# Mutating an antibody against a clostridial helix-turn-helix protein

The target, a helix-turn-helix domain-containing protein from Clostridia: MDAAGLGNRIHEVRRRAGISSDKLAELCDVGAVHIRKIESGSKVPSIQLFTRICNALQISPHYLLQDSLNGEITQG

The starting antibody Fv, numbered sequentially along each chain (H: marks heavy, L: light, and target residues have no prefix): VH: EVQLQQSGPELEKPGASVKISCKASGYTFTNYYMNWVKQSNGKSLEWIGNIYPKFDLISYNQKFKGRATLTVDKSSSTAYMQLKSLTSEDSAVYYCARLIIEIMGMDYWGQGTTLTVSS VL: DIQMTQSPASLSASVGETVTITCRASKNIRKFLAWYQQKQGKSPQLLVYNANNLAEGVPSRFSGSGSGTQFSLKINSLQPEDFGSYYCQHGDELPLTFGGGTKLEIK

The two are predicted to dock like this:
Amino acid sequence: MDAAGLGNRIHEVRRRAGISSDKLAELCDVGAVHIRKIESGSKVPSIQLFTRICNALQISPHYLLQDSLNGEITQG
Amino acid sequence: EVQLQQSGPELEKPGASVKISCKASGYTFTNYYMNWVKQSNGKSLEWIGNIYPKFDLISYNQKFKGRATLTVDKSSSTAYMQLKSLTSEDSAVYYCARLIIEIMGMDYWGQGTTLTVSS
Amino acid sequence: DIQMTQSPASLSASVGETVTITCRASKNIRKFLAWYQQKQGKSPQLLVYNANNLAEGVPSRFSGSGSGTQFSLKINSLQPEDFGSYYCQHGDELPLTFGGGTKLEIK
Repeated sequence: MDAAGLGNRIHEVRRRAGISSDKLAELCDVGAVHIRKIESGSKVPSIQLFTRICNALQISPHYLLQDSLNGEITQG
Repeated sequence: EVQLQQSGPELEKPGASVKISCKASGYTFTNYYMNWVKQSNGKSLEWIGNIYPKFDLISYNQKFKGRATLTVDKSSSTAYMQLKSLTSEDSAVYYCARLIIEIMGMDYWGQGTTLTVSS
Repeated sequence: DIQMTQSPASLSASVGETVTITCRASKNIRKFLAWYQQKQGKSPQLLVYNANNLAEGVPSRFSGSGSGTQFSLKINSLQPEDFGSYYCQHGDELPLTFGGGTKLEIK
């Protein structure tokens, strides 16, 4: 798992969507520090939190995970 | 098929307000950002703002903040843009457009609503 | 705000010619650049996204290129239906901004 790649993509999508880290944390029902740690790559979200992040940003899981994936194929 | 059907032409006086609608069909309305774009003199394009209907998340171009109000009615899959304190500079064609966040591009556009503001 | 400088503002060309329209961003927008085609009296239509990917249904005679601050749209072998206006748009941050447009007219 490329935690830094995942975190960077979450950060960049959030920024382009105009959503603050505090607002994303609110939408995902977690603390803002937790979101910041995920975006920095210090923490990897649970699958449940990752799903909430995708829904909040309206972004595909594949887009966020592509730095950890082998192109079109999920490594599992 | 995805369709965005906008309300008809508007004629208003300076100082009035107008509310333009954009009815979406052919996709899950709440899952996509709806954008509003102004086209002046048949050429200049300006982004007004967008709304993510699922959470009513709204972003405005600072140029329009305070005068434009974006809303949605999820039950009718309809987005609205209200513009108040109209001047002749607001005379333009206004478009709604669906944004794809992954590419930050607008893949489907409404037919446009012409607003004329004159004394 | 990121300024998008599009050139030329107007362009006359004959059917069968190849034309290139350019767009310059005031800061690095990576590849978050879209191109739109607007025919007279119609709404804009997405033509290219992420600088070089054709939208669904767009003929292969269109191609986009560039990254960073310099971008181009090339139209090979112009067809009658290609005349109209073209706009670039960045998506690297909000607000989204558009180039000033290029009107492509038949010579």

All structures and binding effects here are computed, not measured.

## S to Y at position H:59, R to Q at position L:30

What happens with a larger CDR-H2 residue and one less charge in CDR-L1?

Result: Predicted affinity rises sharply. H:Y59 packs against G18, a loop residue the serine only grazed, and L:L94 gains contact with A17. L:R30 formed a salt bridge with E12 but sat near R15 and R16, so neutral glutamine may relieve repulsion. Either mutation could be responsible, and this mutant becomes the parent.

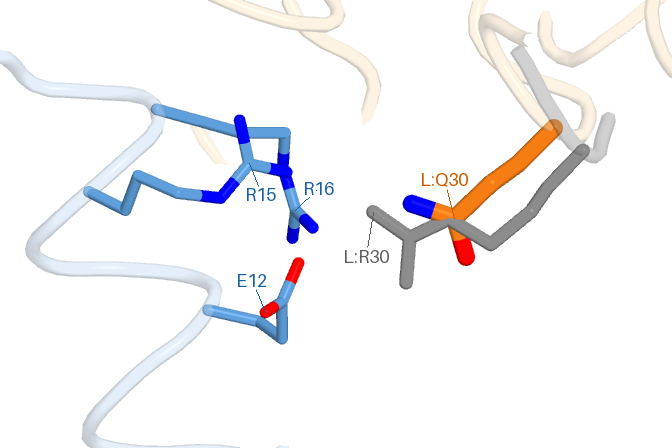
R to Q at position L:30 near E12, R15 and R16, with the old side chain gray, the new orange and target residues blue. The close-ups each come from a single predicted structure, whose polar contacts are dashed; the text goes by what most predictions agree on, which may be fewer bonds.

## L to I at position H:57, F to R at position L:32

How do a leucine isomer and a new positive charge fare?

Result: Predicted binding is much weaker. H:L57 rested against I19, K23 and L27, whereas isoleucine keeps only I19. L:R32 packs against R16 as phenylalanine did and pairs with E12, but puts positive charge beside R15 and R16. Lost packing and repulsion may both contribute. The parent stays.

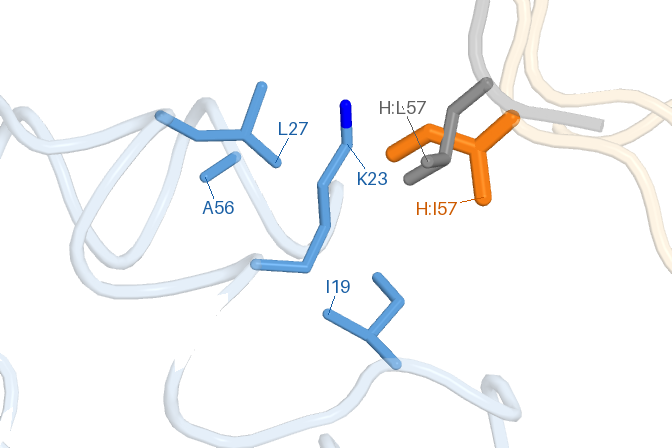
L to I at position H:57, with I19, K23, L27 and A56.

## Y to H at position H:59, E to F at position H:102

Do histidine in CDR-H2 and phenylalanine in CDR-H3 suit the target's loops?

Result: Predicted affinity decreases. H:H59 adds hydrogen bonds to the backbone of A17 and G18. H:F102 still packs against I59 and Y63 but cannot make the glutamate's hydrogen bond to the S60 backbone, and H:Y52 loses its packing with Q58. These losses may outweigh the gains. Neither mutation is kept.

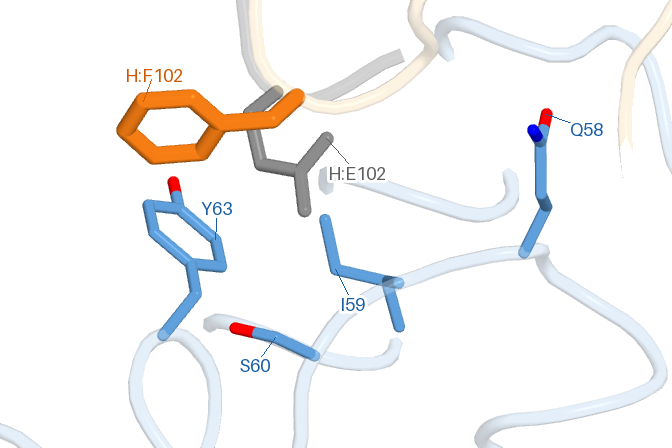
E to F at position H:102, with Q58, I59, S60 and Y63.

## D to N at position L:92, L to W at position L:94

What if CDR-L3 loses a charge and gains a large ring?

Result: The pair is computed to be strongly unfavorable. L:N92 retains a backbone hydrogen bond to R15 but loses the aspartate's salt bridge. L:W94 keeps the A17 packing and adds a hydrogen bond to its backbone. The missing charge is a plausible cause, though tryptophan's bulk could also matter. Both are dropped.

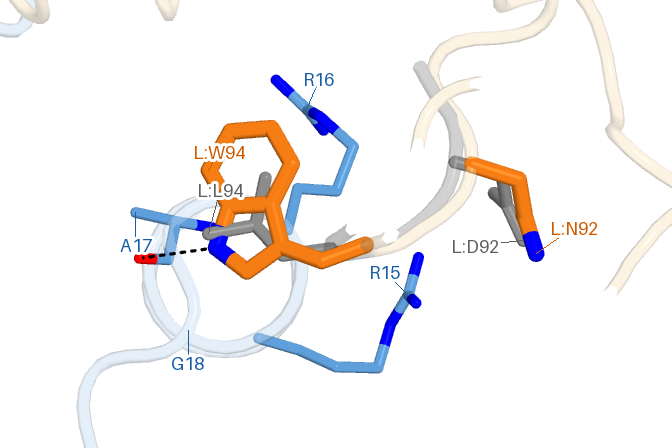
L to W at position L:94 and D to N at position L:92, with R15, R16, A17 and G18.

## L to V at position H:57, G to K at position L:91

Can CDR-H2 take a shorter side chain while CDR-L3 takes a lysine?

Result: Predicted affinity falls steeply. The mutant cannot be placed reliably on the target, so its contacts are unknown. Valine may be too short for leucine's patch of I19, K23 and L27, and lysine adds bulk and charge where glycine skimmed R16. The parent stands.

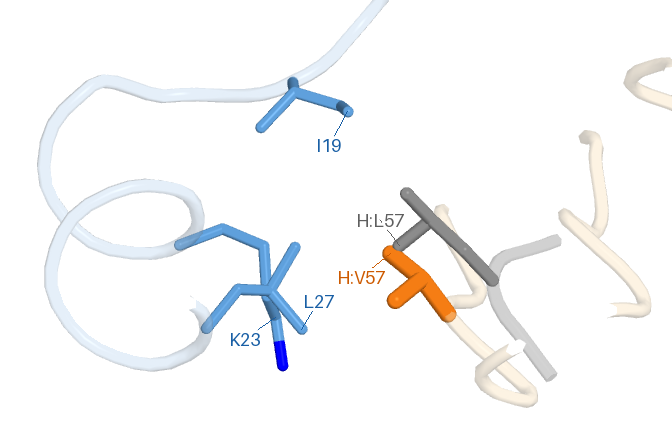
L to V at position H:57, with I19, K23 and L27.

## I to S at position H:101, M to Y at position H:104

How does CDR-H3 respond to two more polar residues?

Result: The mutations are predicted to diminish binding greatly, and no dependable binding mode emerges. In the parent, H:I101 packs against A17 and I59, and H:M104 against R16. Serine offers little nonpolar surface, and tyrosine may fit less readily than flexible methionine. Neither carries forward.

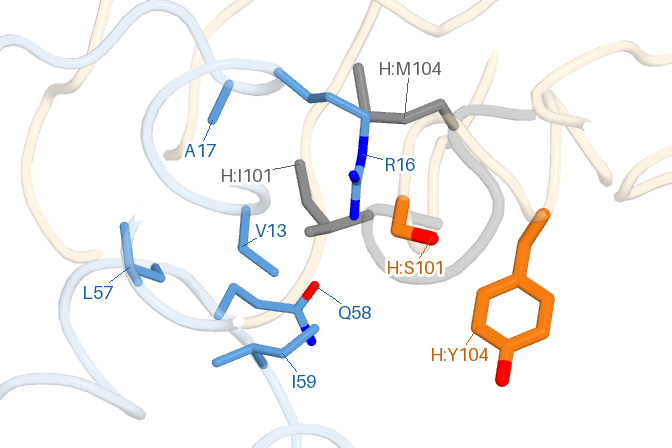
I to S at position H:101 and M to Y at position H:104, overlaid on the parent's pose, with V13, R16, A17, L57, Q58 and I59.

## Y to R at position H:32, Y to E at position H:52

What comes of exchanging two tyrosines near Q58 for charged residues?

Result: Predicted affinity increases. H:R32, like its predecessor, only brushes Q58. H:E52 keeps the Q58 packing but gives up A56 and a hydrogen bond to the N55 backbone. Meanwhile H:Y33 gains packing with A17 and a hydrogen bond to the L57 backbone, perhaps because a smaller neighbor lets it settle. This mutant is the new parent.

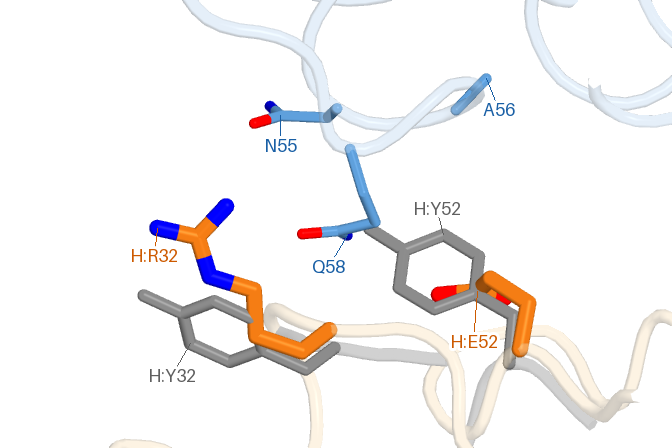
Y to E at position H:52 and Y to R at position H:32, with N55, A56 and Q58.

## N to T at position H:31, M to D at position H:104

How do threonine near Q58 and an acid near R16 work together?

Result: Predicted binding is far weaker, with no trustworthy pose. H:N31 had only slight contact with Q58. Aspartate might seem a natural partner for R16, but methionine packed against that residue, and a short, charged side chain probably cannot do the same. The parent is retained.

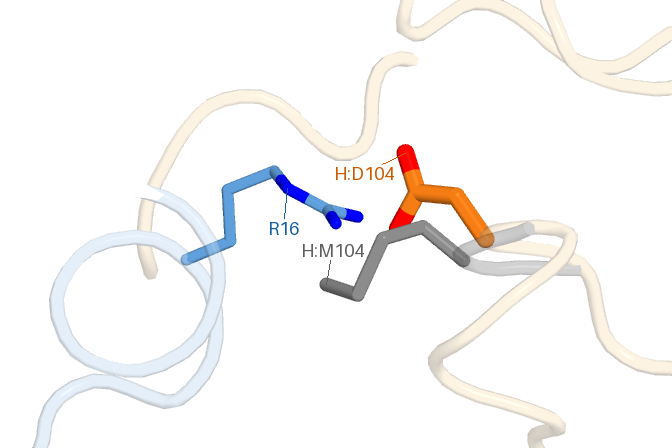
M to D at position H:104, beside R16.

## R to Y at position H:32, G to S at position L:91

What follows from restoring a CDR-H1 tyrosine and adding a CDR-L3 serine?

Result: Predicted affinity drops markedly. H:Y32 makes no consistent target contact, where arginine grazed Q58. L:S91 forms hydrogen bonds to R16 that glycine lacked. These contacts do not explain the decline, though the loop may need glycine's flexibility. Both mutations are discarded.

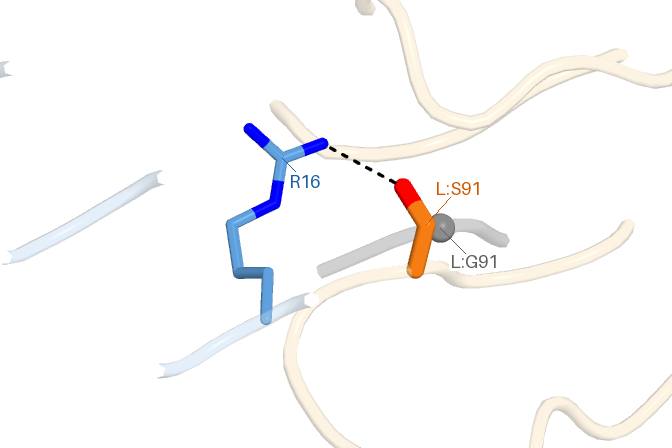
G to S at position L:91, beside R16.

## N to T at position H:31, F to V at position L:32

What does the threonine do when paired with a smaller CDR-L1 residue?

Result: Predicted affinity is essentially unchanged. H:T31 brushes Q58 as asparagine did, which points to H:D104 as the likelier problem in the earlier pairing. L:V32 loses most of the ring's contact with R16. L:D92 gains a salt bridge to R16, which may compensate, although it also nears the like-charged E12. The parent stays.

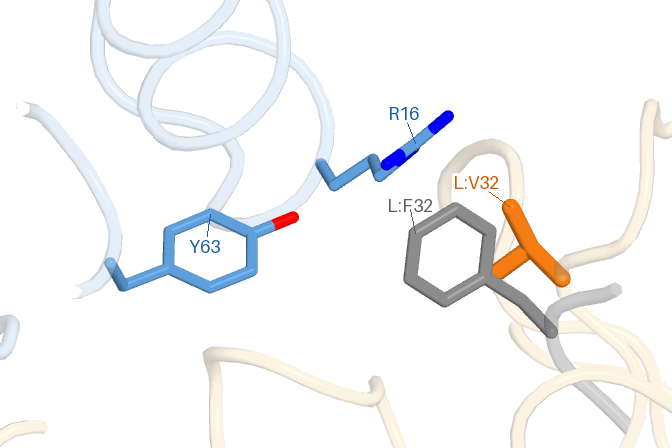
F to V at position L:32, with R16 and Y63.

## Y to F at position H:33, K to H at position H:54, L to F at position L:94

How does the interface take two phenylalanines and a histidine?

Result: The combination is computed to be highly unfavorable. Lacking a hydroxyl, H:F33 loses the hydrogen bond to the L57 backbone, and it packs against Q58 instead of A17. H:H54 remains peripheral, L:F94 packs against A17, and H:L57 loses K23. The missing hydroxyl is a reasonable suspect, though not tested alone. None is kept.

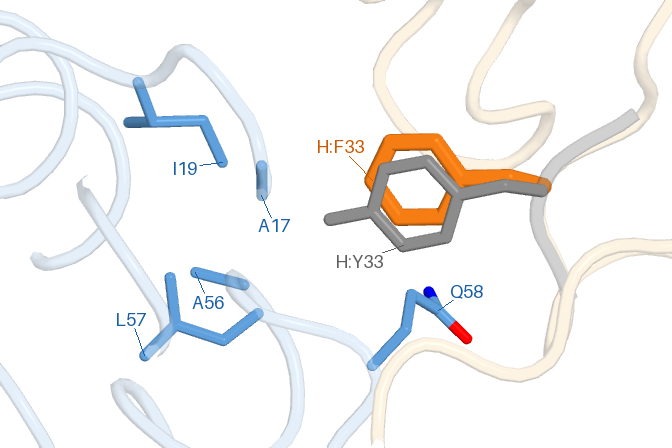
Y to F at position H:33, with A17, I19, A56, L57 and Q58.

## E to Y at position H:52, L to I at position H:57, E to L at position H:102

What if two glutamates become uncharged and isoleucine returns?

Result: Predicted affinity decreases substantially. H:Y52 recovers its hydrogen bond to the N55 backbone, but H:Y33 loses A17 and L57. H:I57 holds only L27 of leucine's three partners. H:L102 packs against I59 and Y63 without bonding to S60. Any of these losses could contribute, and the parent stands.

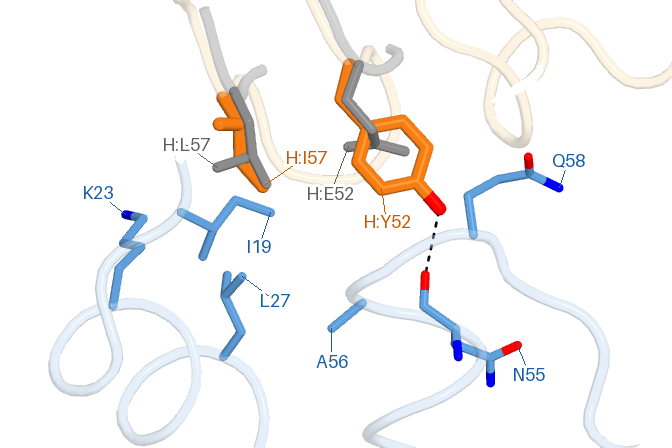
L to I at position H:57 and E to Y at position H:52, with I19, K23, L27, N55, A56 and Q58.

## E to I at position H:52, Y to T at position H:59, I to V at position H:101

How do three compact, branched side chains fare?

Result: The trio is predicted to boost binding. H:I52 trades Q58 for I19, a natural hydrophobic partner. Elsewhere contact shrinks: H:T59 only skims A17 and G18, H:V101 keeps I59 but loses A17, and H:L57 loses L27. The I19 packing may drive the gain, but the mutations cannot be separated. All three enter the parent.

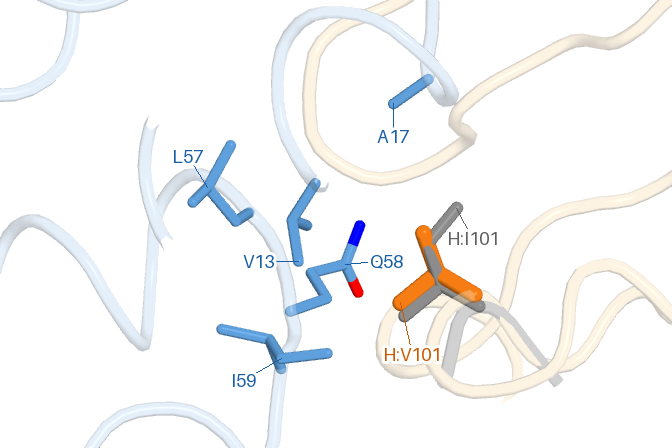
I to V at position H:101, with V13, A17, L57, Q58 and I59.

## Y to R at position H:33, F to L at position H:55

Can arginine and leucine stand in for two aromatic residues?

Result: Predicted binding weakens greatly. H:L55 preserves phenylalanine's contacts with the helical residues L27 and A56. H:R33 hydrogen-bonds to the A17 backbone and to Q58 but lacks tyrosine's bond to L57, while H:I52 shifts from I19 to Q58. That rearrangement may be the cost. The parent is retained.

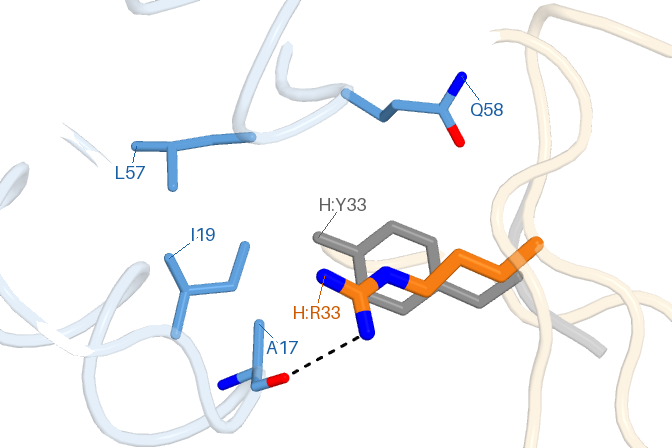
Y to R at position H:33, with A17, I19, L57 and Q58.

## Y to K at position H:33, G to S at position L:91

What about lysine in CDR-H1 alongside the CDR-L3 serine?

Result: Predicted affinity falls a long way. H:K33 merely grazes A17 and Q58 and makes no bond to L57. L:S91, like glycine, hardly reaches R16. H:I52 loses I19 and H:M104 loses R16, suggesting disruption beyond the mutated sites. Neither mutation is adopted.

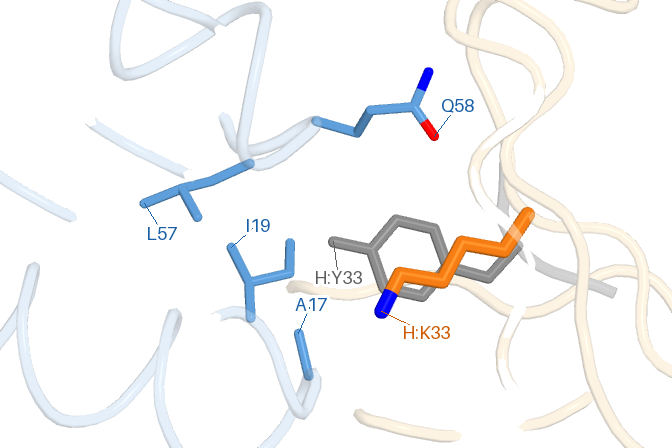
Y to K at position H:33, with A17, I19, L57 and Q58.

## I to W at position H:52, G to Q at position L:91

How are larger side chains received in CDR-H2 and CDR-L3?

Result: Both together are computed to be very unfavorable. H:W52 packs against A56 instead of I19, and L:Q91 adds no real contact with R16. H:Y33 loses A17 and L57, as it did beside H:Y52, so a large ring at H:52 may crowd it. The parent stays.

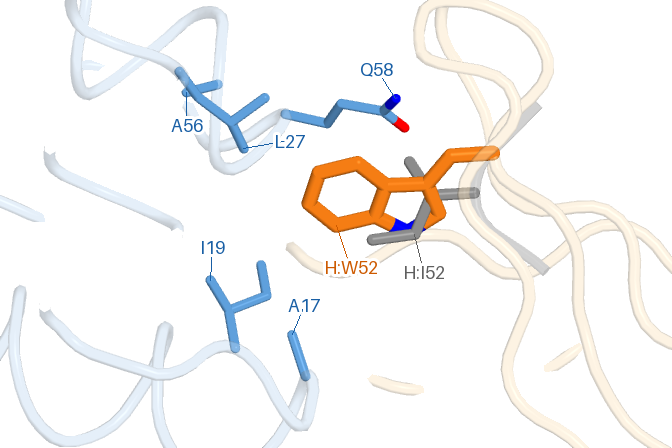
I to W at position H:52, with A17, I19, L27, A56 and Q58.

## L to F at position H:57, T to I at position H:59, D to E at position L:92

What do two larger nonpolar residues and a longer acid bring?

Result: Predicted affinity holds about level. H:F57 adds G18 and I19 to leucine's K23 contact, without an evident net benefit. H:I59 skims A17 and G18 as threonine did, and L:E92 preserves the salt bridge and backbone hydrogen bond to R15. The parent is kept.

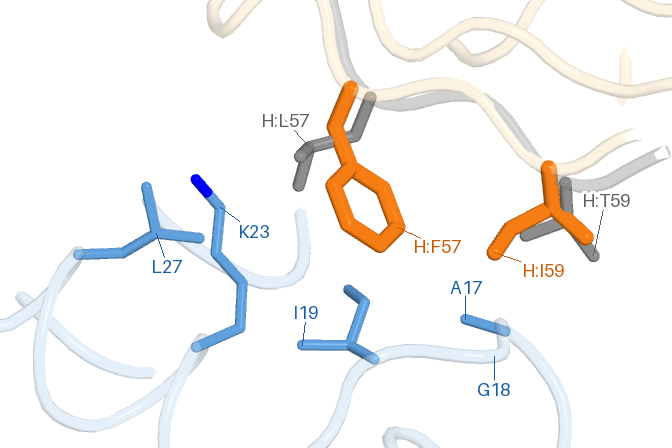
L to F at position H:57 and T to I at position H:59, with A17, G18, I19, K23 and L27.

## The final design

The best design carries H:R32, H:I52, H:T59, H:V101 and L:Q30. Its interface is modelled with confidence, and its predicted binding is much stronger than the starting antibody's.

Final sequence: VH: EVQLQQSGPELEKPGASVKISCKASGYTFTNRYMNWVKQSNGKSLEWIGNIIPKFDLITYNQKFKGRATLTVDKSSSTAYMQLKSLTSEDSAVYYCARLIVEIMGMDYWGQGTTLTVSS VL: DIQMTQSPASLSASVGETVTITCRASKNIQKFLAWYQQKQGKSPQLLVYNANNLAEGVPSRFSGSGSGTQFSLKINSLQPEDFGSYYCQHGDELPLTFGGGTKLEIK

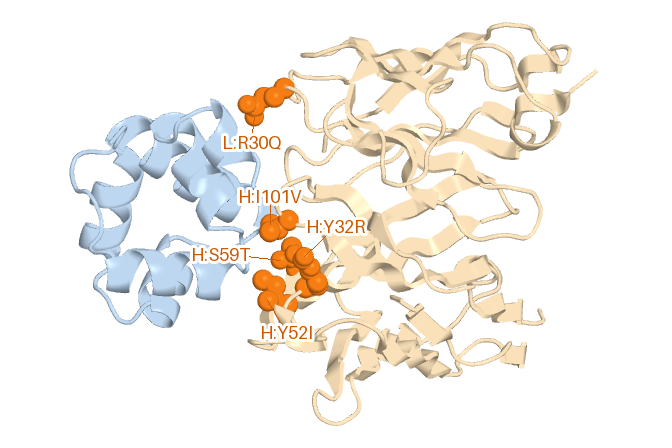
The final complex, with the target pale blue, the binder pale orange and side chains that differ from the start as orange spheres.

## What this target wants from a binder

Every mutant combined mutations, so preferences at single positions remain inferences.

Around the loop from Q58 to S60, the predictions favor tyrosine at H:33, bonding to the L57 backbone, and glutamate at H:102, bonding to the S60 backbone while packing against I59 and Y63. A branched hydrophobic residue at H:101 covers I59.

Across I19, K23, L27 and A56, they favor nonpolar packing from isoleucine at H:52, phenylalanine at H:55, and leucine or phenylalanine at H:57. Large rings at H:52 and isoleucine or valine at H:57 look best avoided.

Beside R15 and R16, they favor an acid at L:92, methionine at H:104 and uncharged residues at L:30 and L:32. Glycine at L:91 appears worth keeping, since every mutant replacing it has much weaker predicted binding, even when it gains hydrogen bonds.